Student: The target is a phage protein from Acinetobacter baumannii.

Its sequence is: MNLLPLAKLLQTKQVGITGQTIFVNMIPISAPKGVLLRNDLPGTEIDYELPGYFKTGFVVIVRDTSFDLAEQRMQRVSEVLTLNDTTVGDFHFNYCRPKTRPNAYPMSAGNLIELAAEYSVCGYEIKGE

The starting minibinder is: SAEELVVIASNYNYLKRNGVDDPFEQFKKELKANVQFMQKSMKDYIRSKSKEELKEVLREEFKDLSDEEISKVVDIIKEVVEENQ

Here is the predicted structure of the unmutated complex.
């Protein structure tokens, strides 16, 4: 799905800044902290996706220097990204919510802590014409 | 979309600002590793636009990047997307 509306919502709610502490689909190896919104891995089963409509999953990954800070960051994300019947920019979300509790995510680099949570999401793009 | 392109290019800008050695090569490496998570519609947008159209989007957003840097970022983005889908 297009994750940018959710990234912009996180920025509007002061969770972070896109391109500095909020990232979409890739996070620079040098980033010491932040939030990554990522589509599911290839081959992950997606319930349904048509042009302008989505019913799918995505992953939130948070990065920080300690477990306490990473947990706080993930909590802030969940507070903002738990949506029910909510319009965000040009998108209407029937729902967006955590599917799993946050789990430690293995990192390949650095002494940073990463937590990951799967999200379920359903909504559609509002055509503005 | 043009906004999504800006977000992709901002990862290069991040590497440059943080003094990463050879930020073009690191950007290319990271984009290759993560292009699989990119939405199909975004890949189609990148494929359908000319190099000049993509450069113009990035010039408007990244006024502190030289034309040579923007050109190379666009080359990397098109190369990675066209080779992997």
């Amino acid at each position: 799905m297009n994750l940018l509306p959710l990234a912009k919502l996180l920025q509007t709610k002061q969770v972070g800044i896109t391109g500095q502490t909020i990232f979409v689909n890739m996070i620079p190896i040098s980033a010491p902290k932040g939030v990554l919104l990522r589509n599911d891995l290839p081959g992950t089963e997606i319930d349904y996706e048509l042009p302008g409509y989505f019913k799918t999953g995505f992953v939130v990954i948070v990065r920080d220097t300690s477990f306490d800070l990473a947990e706080q960051r993930m909590q802030r994300v969940s507070e903002v990204l738990t949506l029910n019947d909510t319009t965000v920019g040009d998108f209407h979300f029937n729902y967006c919510r955590p599917k799993t509790r946050p789990n430690a995510y293995p990192m390949s680099a650095g002494n940073l802590i990463e937590l990951a949570a799967e999200y379920s999401v359903c909504g559609y793009e509002i055509k503005g014409e | 979309s043009a906004e999504e392109l800006v977000v992709i290019a901002s990862n290069y800008n991040y590497l440059k600002r943080n003094g990463v050695d050879d930020p073009f090569e690191q950007f290319k490496k990271e984009l290759k590793a993560n292009v699989q998570f990119m939405q199909k519609s975004m890949k189609d947008y990148i494929r359908s636009k000319s190099k000049e159209e993509l450069k113009e989007v990035l010039r408007e957003e990244f006024k502190d990047l030289s034309d040579e840097e923007i050109s190379k970022v666009v080359d990397i983005i098109k190369e990675v997307v066209e080779e992997n889908q």

Tutor: Every structure and effect on binding here is computed, not measured.

Student: The first step is Q36M with Q39Y. Binder Gln36 rests on target Pro42, while binder Gln39 touches target Met1 and Asn2, hydrogen-bonding to the latter's backbone. Does this give the target a stronger partner?

Tutor: No, a much weaker one is predicted, so the starting design remains the running best. The variant has no reliable placement on the target. Losing the glutamines' polar amides may matter, but neither edit can be singled out.

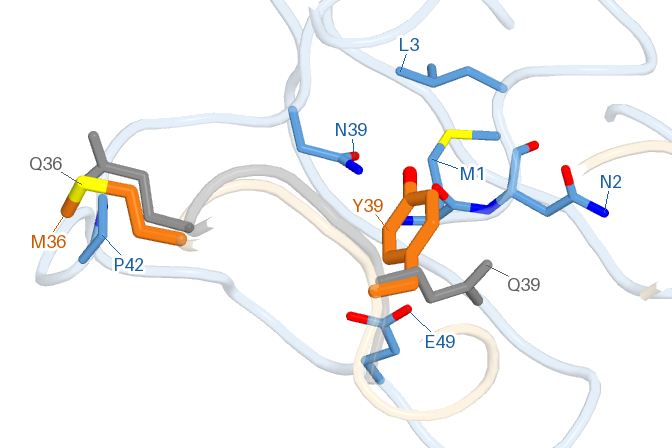
Q39Y and Q36M are overlaid on the earlier pose near target Met1, Asn2 and Pro42, with old side chains gray, new ones orange and target residues blue. These views use one predicted model apiece and draw its polar contacts as dashes; the text follows the consensus of the predictions, so the two can differ.

Student: In the binder's first helix, Glu4 lies against target Leu4, and Ser10 grazes target Gly19. Should I worry that E4D with S10A might wreck binding?

Tutor: Yes, binding is predicted to worsen sharply, and no dependable pose emerges. Both side chains shrink, but this step cannot separate their effects.

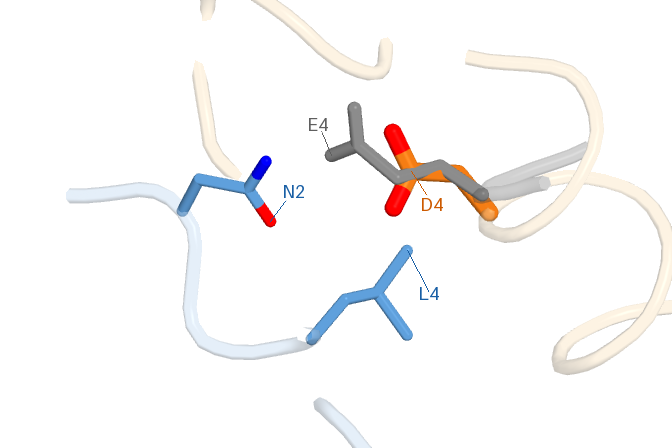
E4D is shown beside target Asn2 and Leu4.

Student: Binder Tyr14 sits among target Gln20, Phe23, Pro28, Ser30 and Ala31. Binder Phe37 meets target Asn25 and the stretch from Arg38 to Leu41. Would Y14F with F37Y bind any differently?

Tutor: No, essentially no differently in the prediction, so neither is kept. Binder Phe14 retains the same neighbours, suggesting the ring does the work. Binder Tyr37 preserves backbone hydrogen bonds to target Asn25 and Asn39, but stops packing against target Asn39 and Asp40.

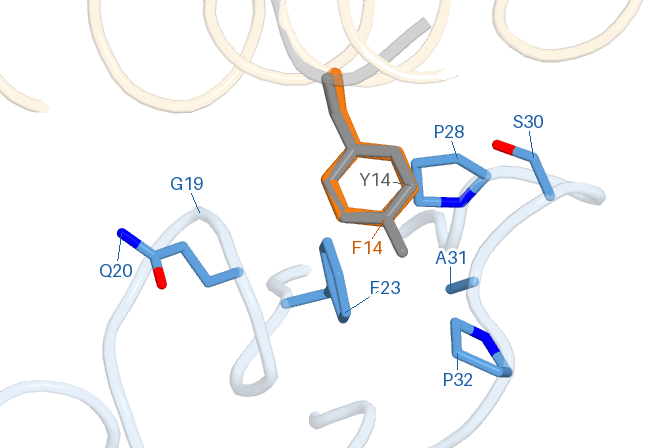
Y14F is shown among target Gln20, Phe23, Pro28, Ser30 and Ala31.

Student: Met38, in a binder loop, only brushes target Asn25. Is M38F favourable or unfavourable?

Tutor: Favourable, as modelled, and it becomes the running best. Binder Phe38 lies against target Asn25 and Met26, probably because its broad ring covers more surface. Binder Val7 also reaches target Leu4, and binder Asn11 gains a hydrogen bond to the target's Met26 backbone, although binder Phe37 loses its bond to target Asn25.

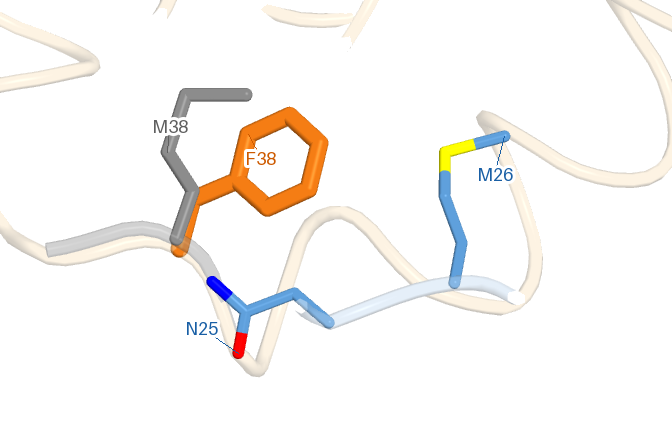
M38F is shown beside target Asn25 and Met26.

Student: E4K reverses the charge of binder Glu4, which leans on target Leu4. Does that make a stronger partner?

Tutor: No, a far weaker one is expected, with no trustworthy pose. A positive charge may be unwelcome near the target's amino terminus and Lys8.

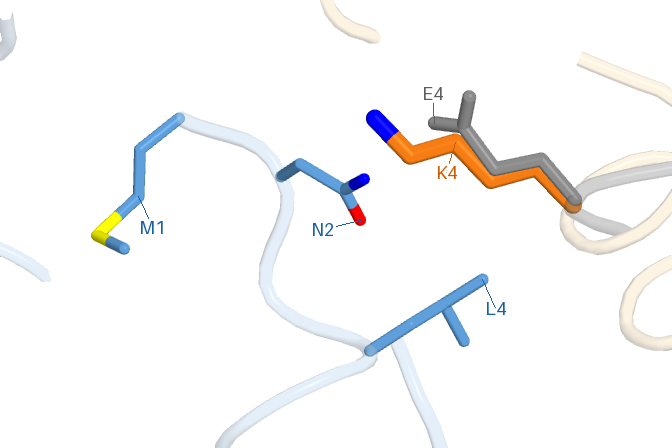
E4K is overlaid on the earlier pose near target Met1, Asn2 and Leu4.

Student: Asn18, in the binder's first helix, scarcely reaches target Ser30. Should I be worried about N18R?

Tutor: Yes, binding is predicted to worsen. The arginine makes fuller contact with target Ser30, but binder Asn11 loses its hydrogen bond. Accommodating the long side chain may shift the helix.

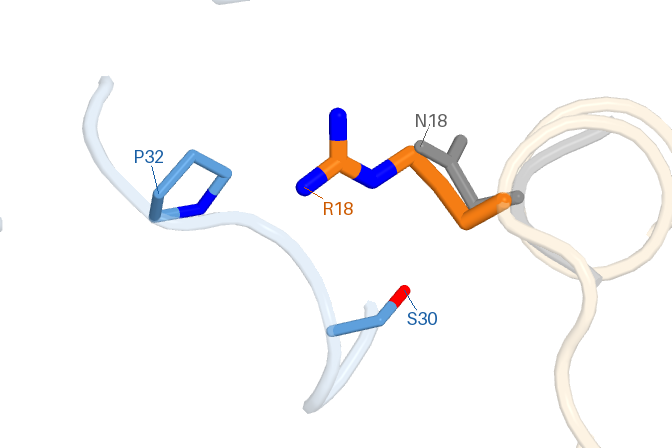
N18R is shown near target Ser30 and Pro32.

Student: In the binder's second helix, Gln36 now touches target Leu41, and Phe37 rests on target Asn25, Arg38 and Leu41. Would Q36H with F37Y change binding?

Tutor: No, predicted binding is much the same, and the running best stands. Binder His36 meets target Pro42, and binder Tyr37 adds hydrogen bonds to target Arg38 and Asn25. Meanwhile, binder Glu4 and Val7 come off target Leu4, perhaps cancelling those gains.

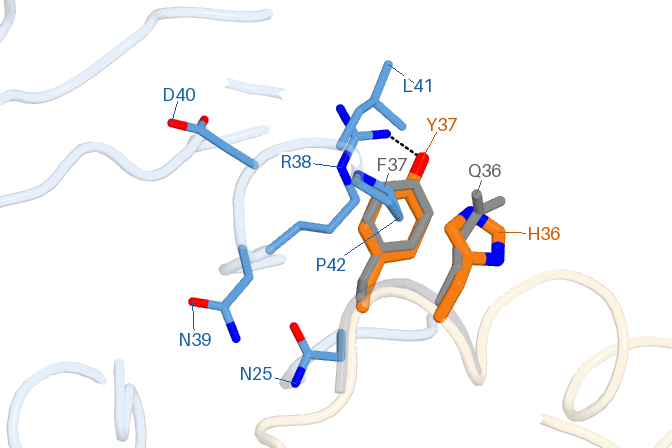
F37Y and Q36H are shown with target Asn25, Arg38, Leu41 and Pro42.

Student: Is E4D alone, shortening the binder side chain that lies on target Leu4, favourable or unfavourable?

Tutor: Unfavourable, by prediction. Binder Asp4 only skims target Asn2 and Leu4, and binder Asn11's hydrogen bond disappears. The charge is unchanged, so glutamate's extra methylene probably supplies useful reach.

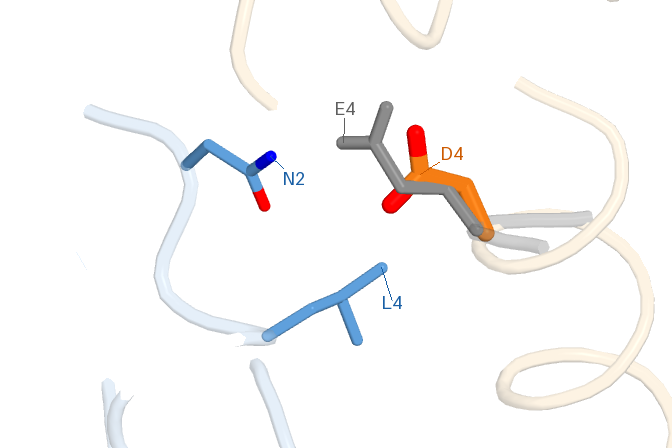
E4D is shown with target Asn2 and Leu4.

Student: Glu30, in the binder's second helix, presses against target Pro28 and Ile29 and hydrogen-bonds to the latter's backbone. Is the E30Y version a better binder?

Tutor: No, it is computed to be far poorer, with no convincing pose. A bulky ring probably cannot replace a carboxylate placed to accept a backbone hydrogen bond.

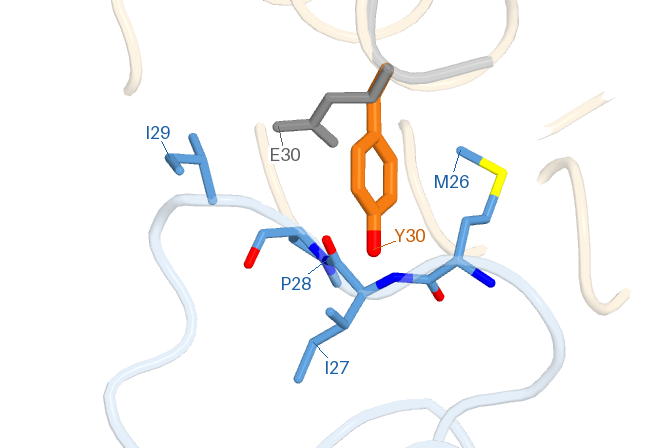
E30Y is overlaid on the earlier pose beside target Met26 through Ile29.

Student: Binder Tyr14 still sits by target Phe23 and Pro28, and binder Phe37 by target Asn25, Arg38 and Leu41. With M38F present, does Y14F with F37Y give a stronger partner?

Tutor: Yes, a stronger one is predicted, and both edits join the running best. Binder Phe14 keeps its neighbours, while binder Tyr37 adds packing against target Asn39. Neither earns the credit alone. The same pair looks neutral without M38F, so its benefit seems to depend on that edit.

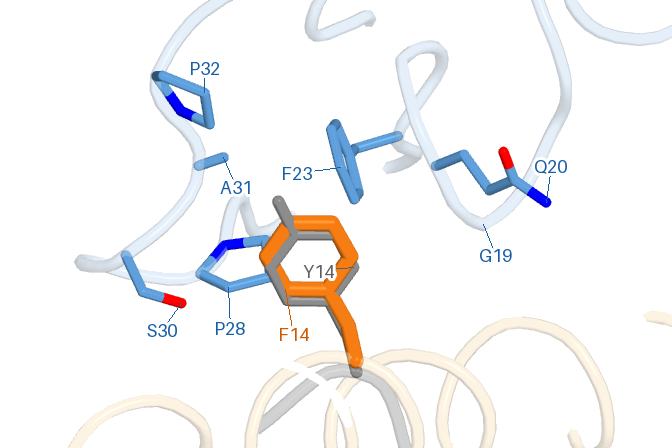
Y14F is shown with target Gln20, Phe23, Pro28, Ser30 and Ala31.

Student: E30D shortens the binder glutamate that holds target Pro28 and Ile29. Should I fear for binding?

Tutor: Yes, it is expected to weaken. Binder Asp30 only grazes that loop and loses the backbone hydrogen bond, suggesting the shorter acid holds on less easily. Binder Asn11 loses its bond too, and binder Phe14 leaves target Ser30, though binder Tyr37 gains a bond to target Arg38.

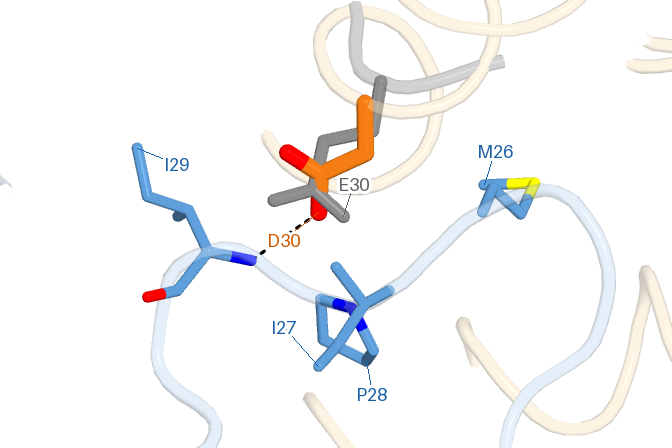
E30D is shown beside target Met26 through Ile29.

Student: Binder Asn18 lightly touches target Ser30, and Gln26, in the binder's second helix, rests on target Ile29. Would N18D with Q26F bind any differently?

Tutor: Yes, much more weakly in the prediction. Without a reliable pose, contacts cannot tell us whether the new charge, the new bulk or both are responsible.

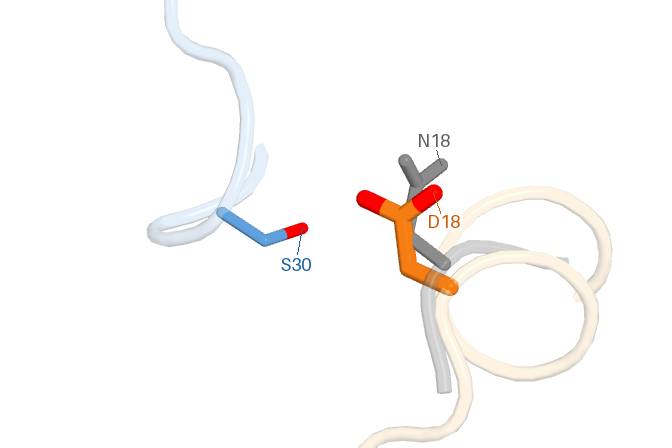
N18D is overlaid on the earlier pose near target Ser30.

Student: Binder Tyr37 lies against target Asn25, Arg38, Asn39 and Leu41. Is Y37W favourable or unfavourable?

Tutor: Unfavourable, as computed. The tryptophan keeps the backbone hydrogen bond to target Asn39 but trades packing there for target Asp40. Its larger ring may fit less well, though the contacts offer little explanation.

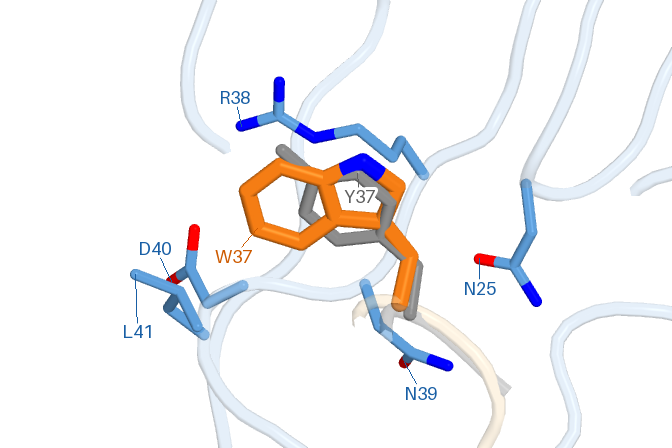
Y37W is shown with target Asn25 and Arg38 through Leu41.

Student: Binder Gln26 and Glu30 both touch target Ile29. Is the version with Q26A and E30D a better binder?

Tutor: No, it is predicted to be far poorer. Binder Ala26 makes no lasting contact, although binder Asp30 retains the glutamate's contacts this time. Binder Asn11, Phe14 and Gln39 each lose an interaction. The drop exceeds that from E30D alone, suggesting Q26A adds harm in this pairing.

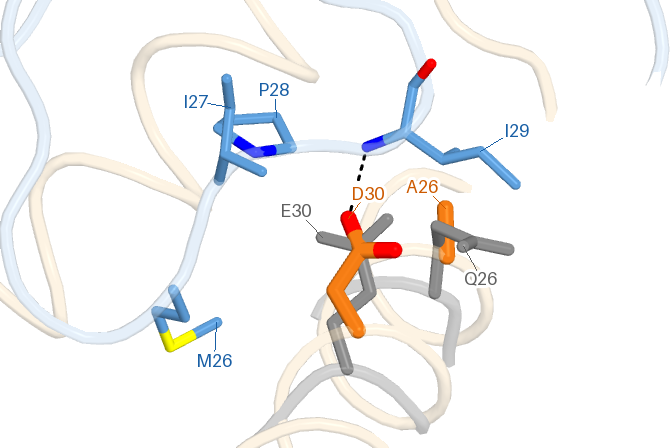
E30D and Q26A are shown beside target Met26 through Ile29.

Student: Leu15, in the binder's first helix, touches target Pro28. Does L15M give the target a stronger partner?

Tutor: Yes, a stronger one as modelled, and it becomes the running best. Binder Met15 still meets target Pro28, and its flexible, unbranched chain may fit that ring better. The contacts alone don't explain the gain: binder Asn11 loses its hydrogen bond, binder Gln26 leaves target Ile29, and binder Phe38 leaves target Met26.

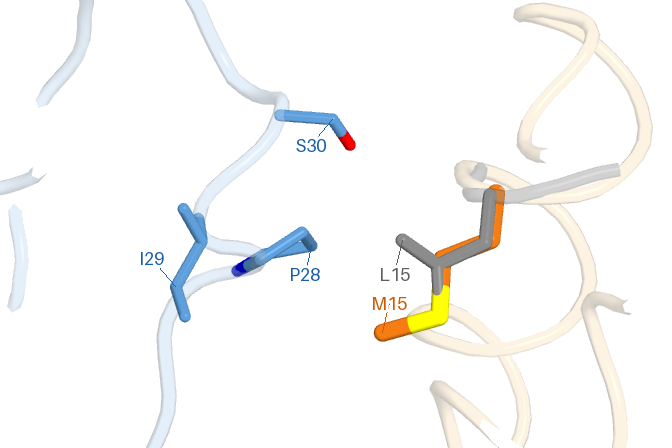
L15M is shown near target Pro28, Ile29 and Ser30.

Student: Glu3, in the binder's first helix, forms a salt bridge with target Lys8. Should I worry about E3D?

Tutor: No, it seems to leave predicted binding alone, and the running best stays. Binder Asp3 only brushes target Leu4 and Lys8, so the salt bridge probably contributes little.

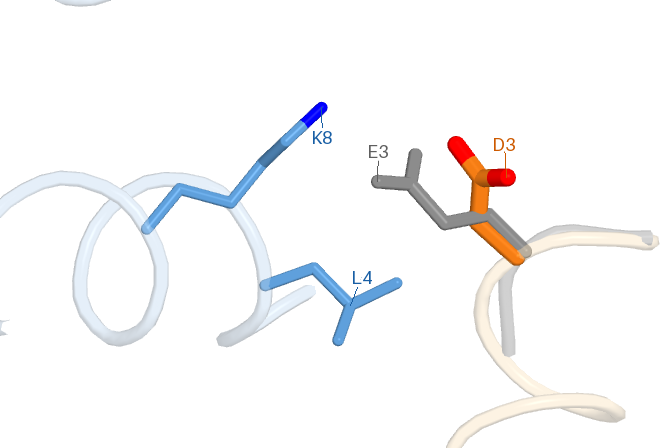
E3D is shown beside target Leu4 and Lys8.

Student: Which design is best overall?

Tutor: The one carrying Y14F, L15M, F37Y and M38F, which is predicted to bind far better than the start, with a confidently modelled interface.

Its sequence is: SAEELVVIASNYNFMKRNGVDDPFEQFKKELKANVQYFQKSMKDYIRSKSKEELKEVLREEFKDLSDEEISKVVDIIKEVVEENQ

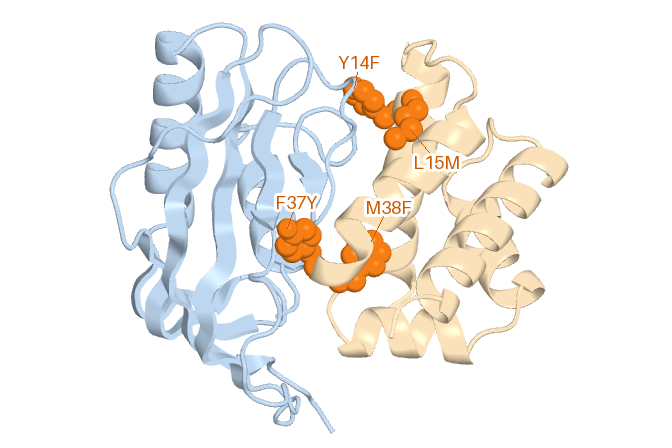
The whole final complex shows the target in pale blue and the binder in pale orange, with side chains that differ from the start as orange spheres.

Student: What does this target want from a binder?

Tutor: The predictions favour close packing around the target's stretch from Phe23 to Ala31. The binder supplies an aromatic ring at 14, methionine over leucine at 15, and phenylalanine over methionine at 38. Its Asn11, Phe27, Leu31 and Asn34 surround target Met26, though no edit tests them. At binder position 37, phenylalanine or tyrosine suits the patch around target Arg38 and Leu41, with Y37 and F14 substitutions favoured together once M38F is present.

The predictions also favour glutamate at binder positions 4 and 30, to reach target Leu4 and the target's Ile29 backbone, whereas position 3 tolerates either acid. In the binder, they argue against aspartate or lysine at 4, aspartate or tyrosine at 30, arginine at 18 and tryptophan at 37, and against the pairs Q36M with Q39Y, N18D with Q26F, and Q26A with E30D.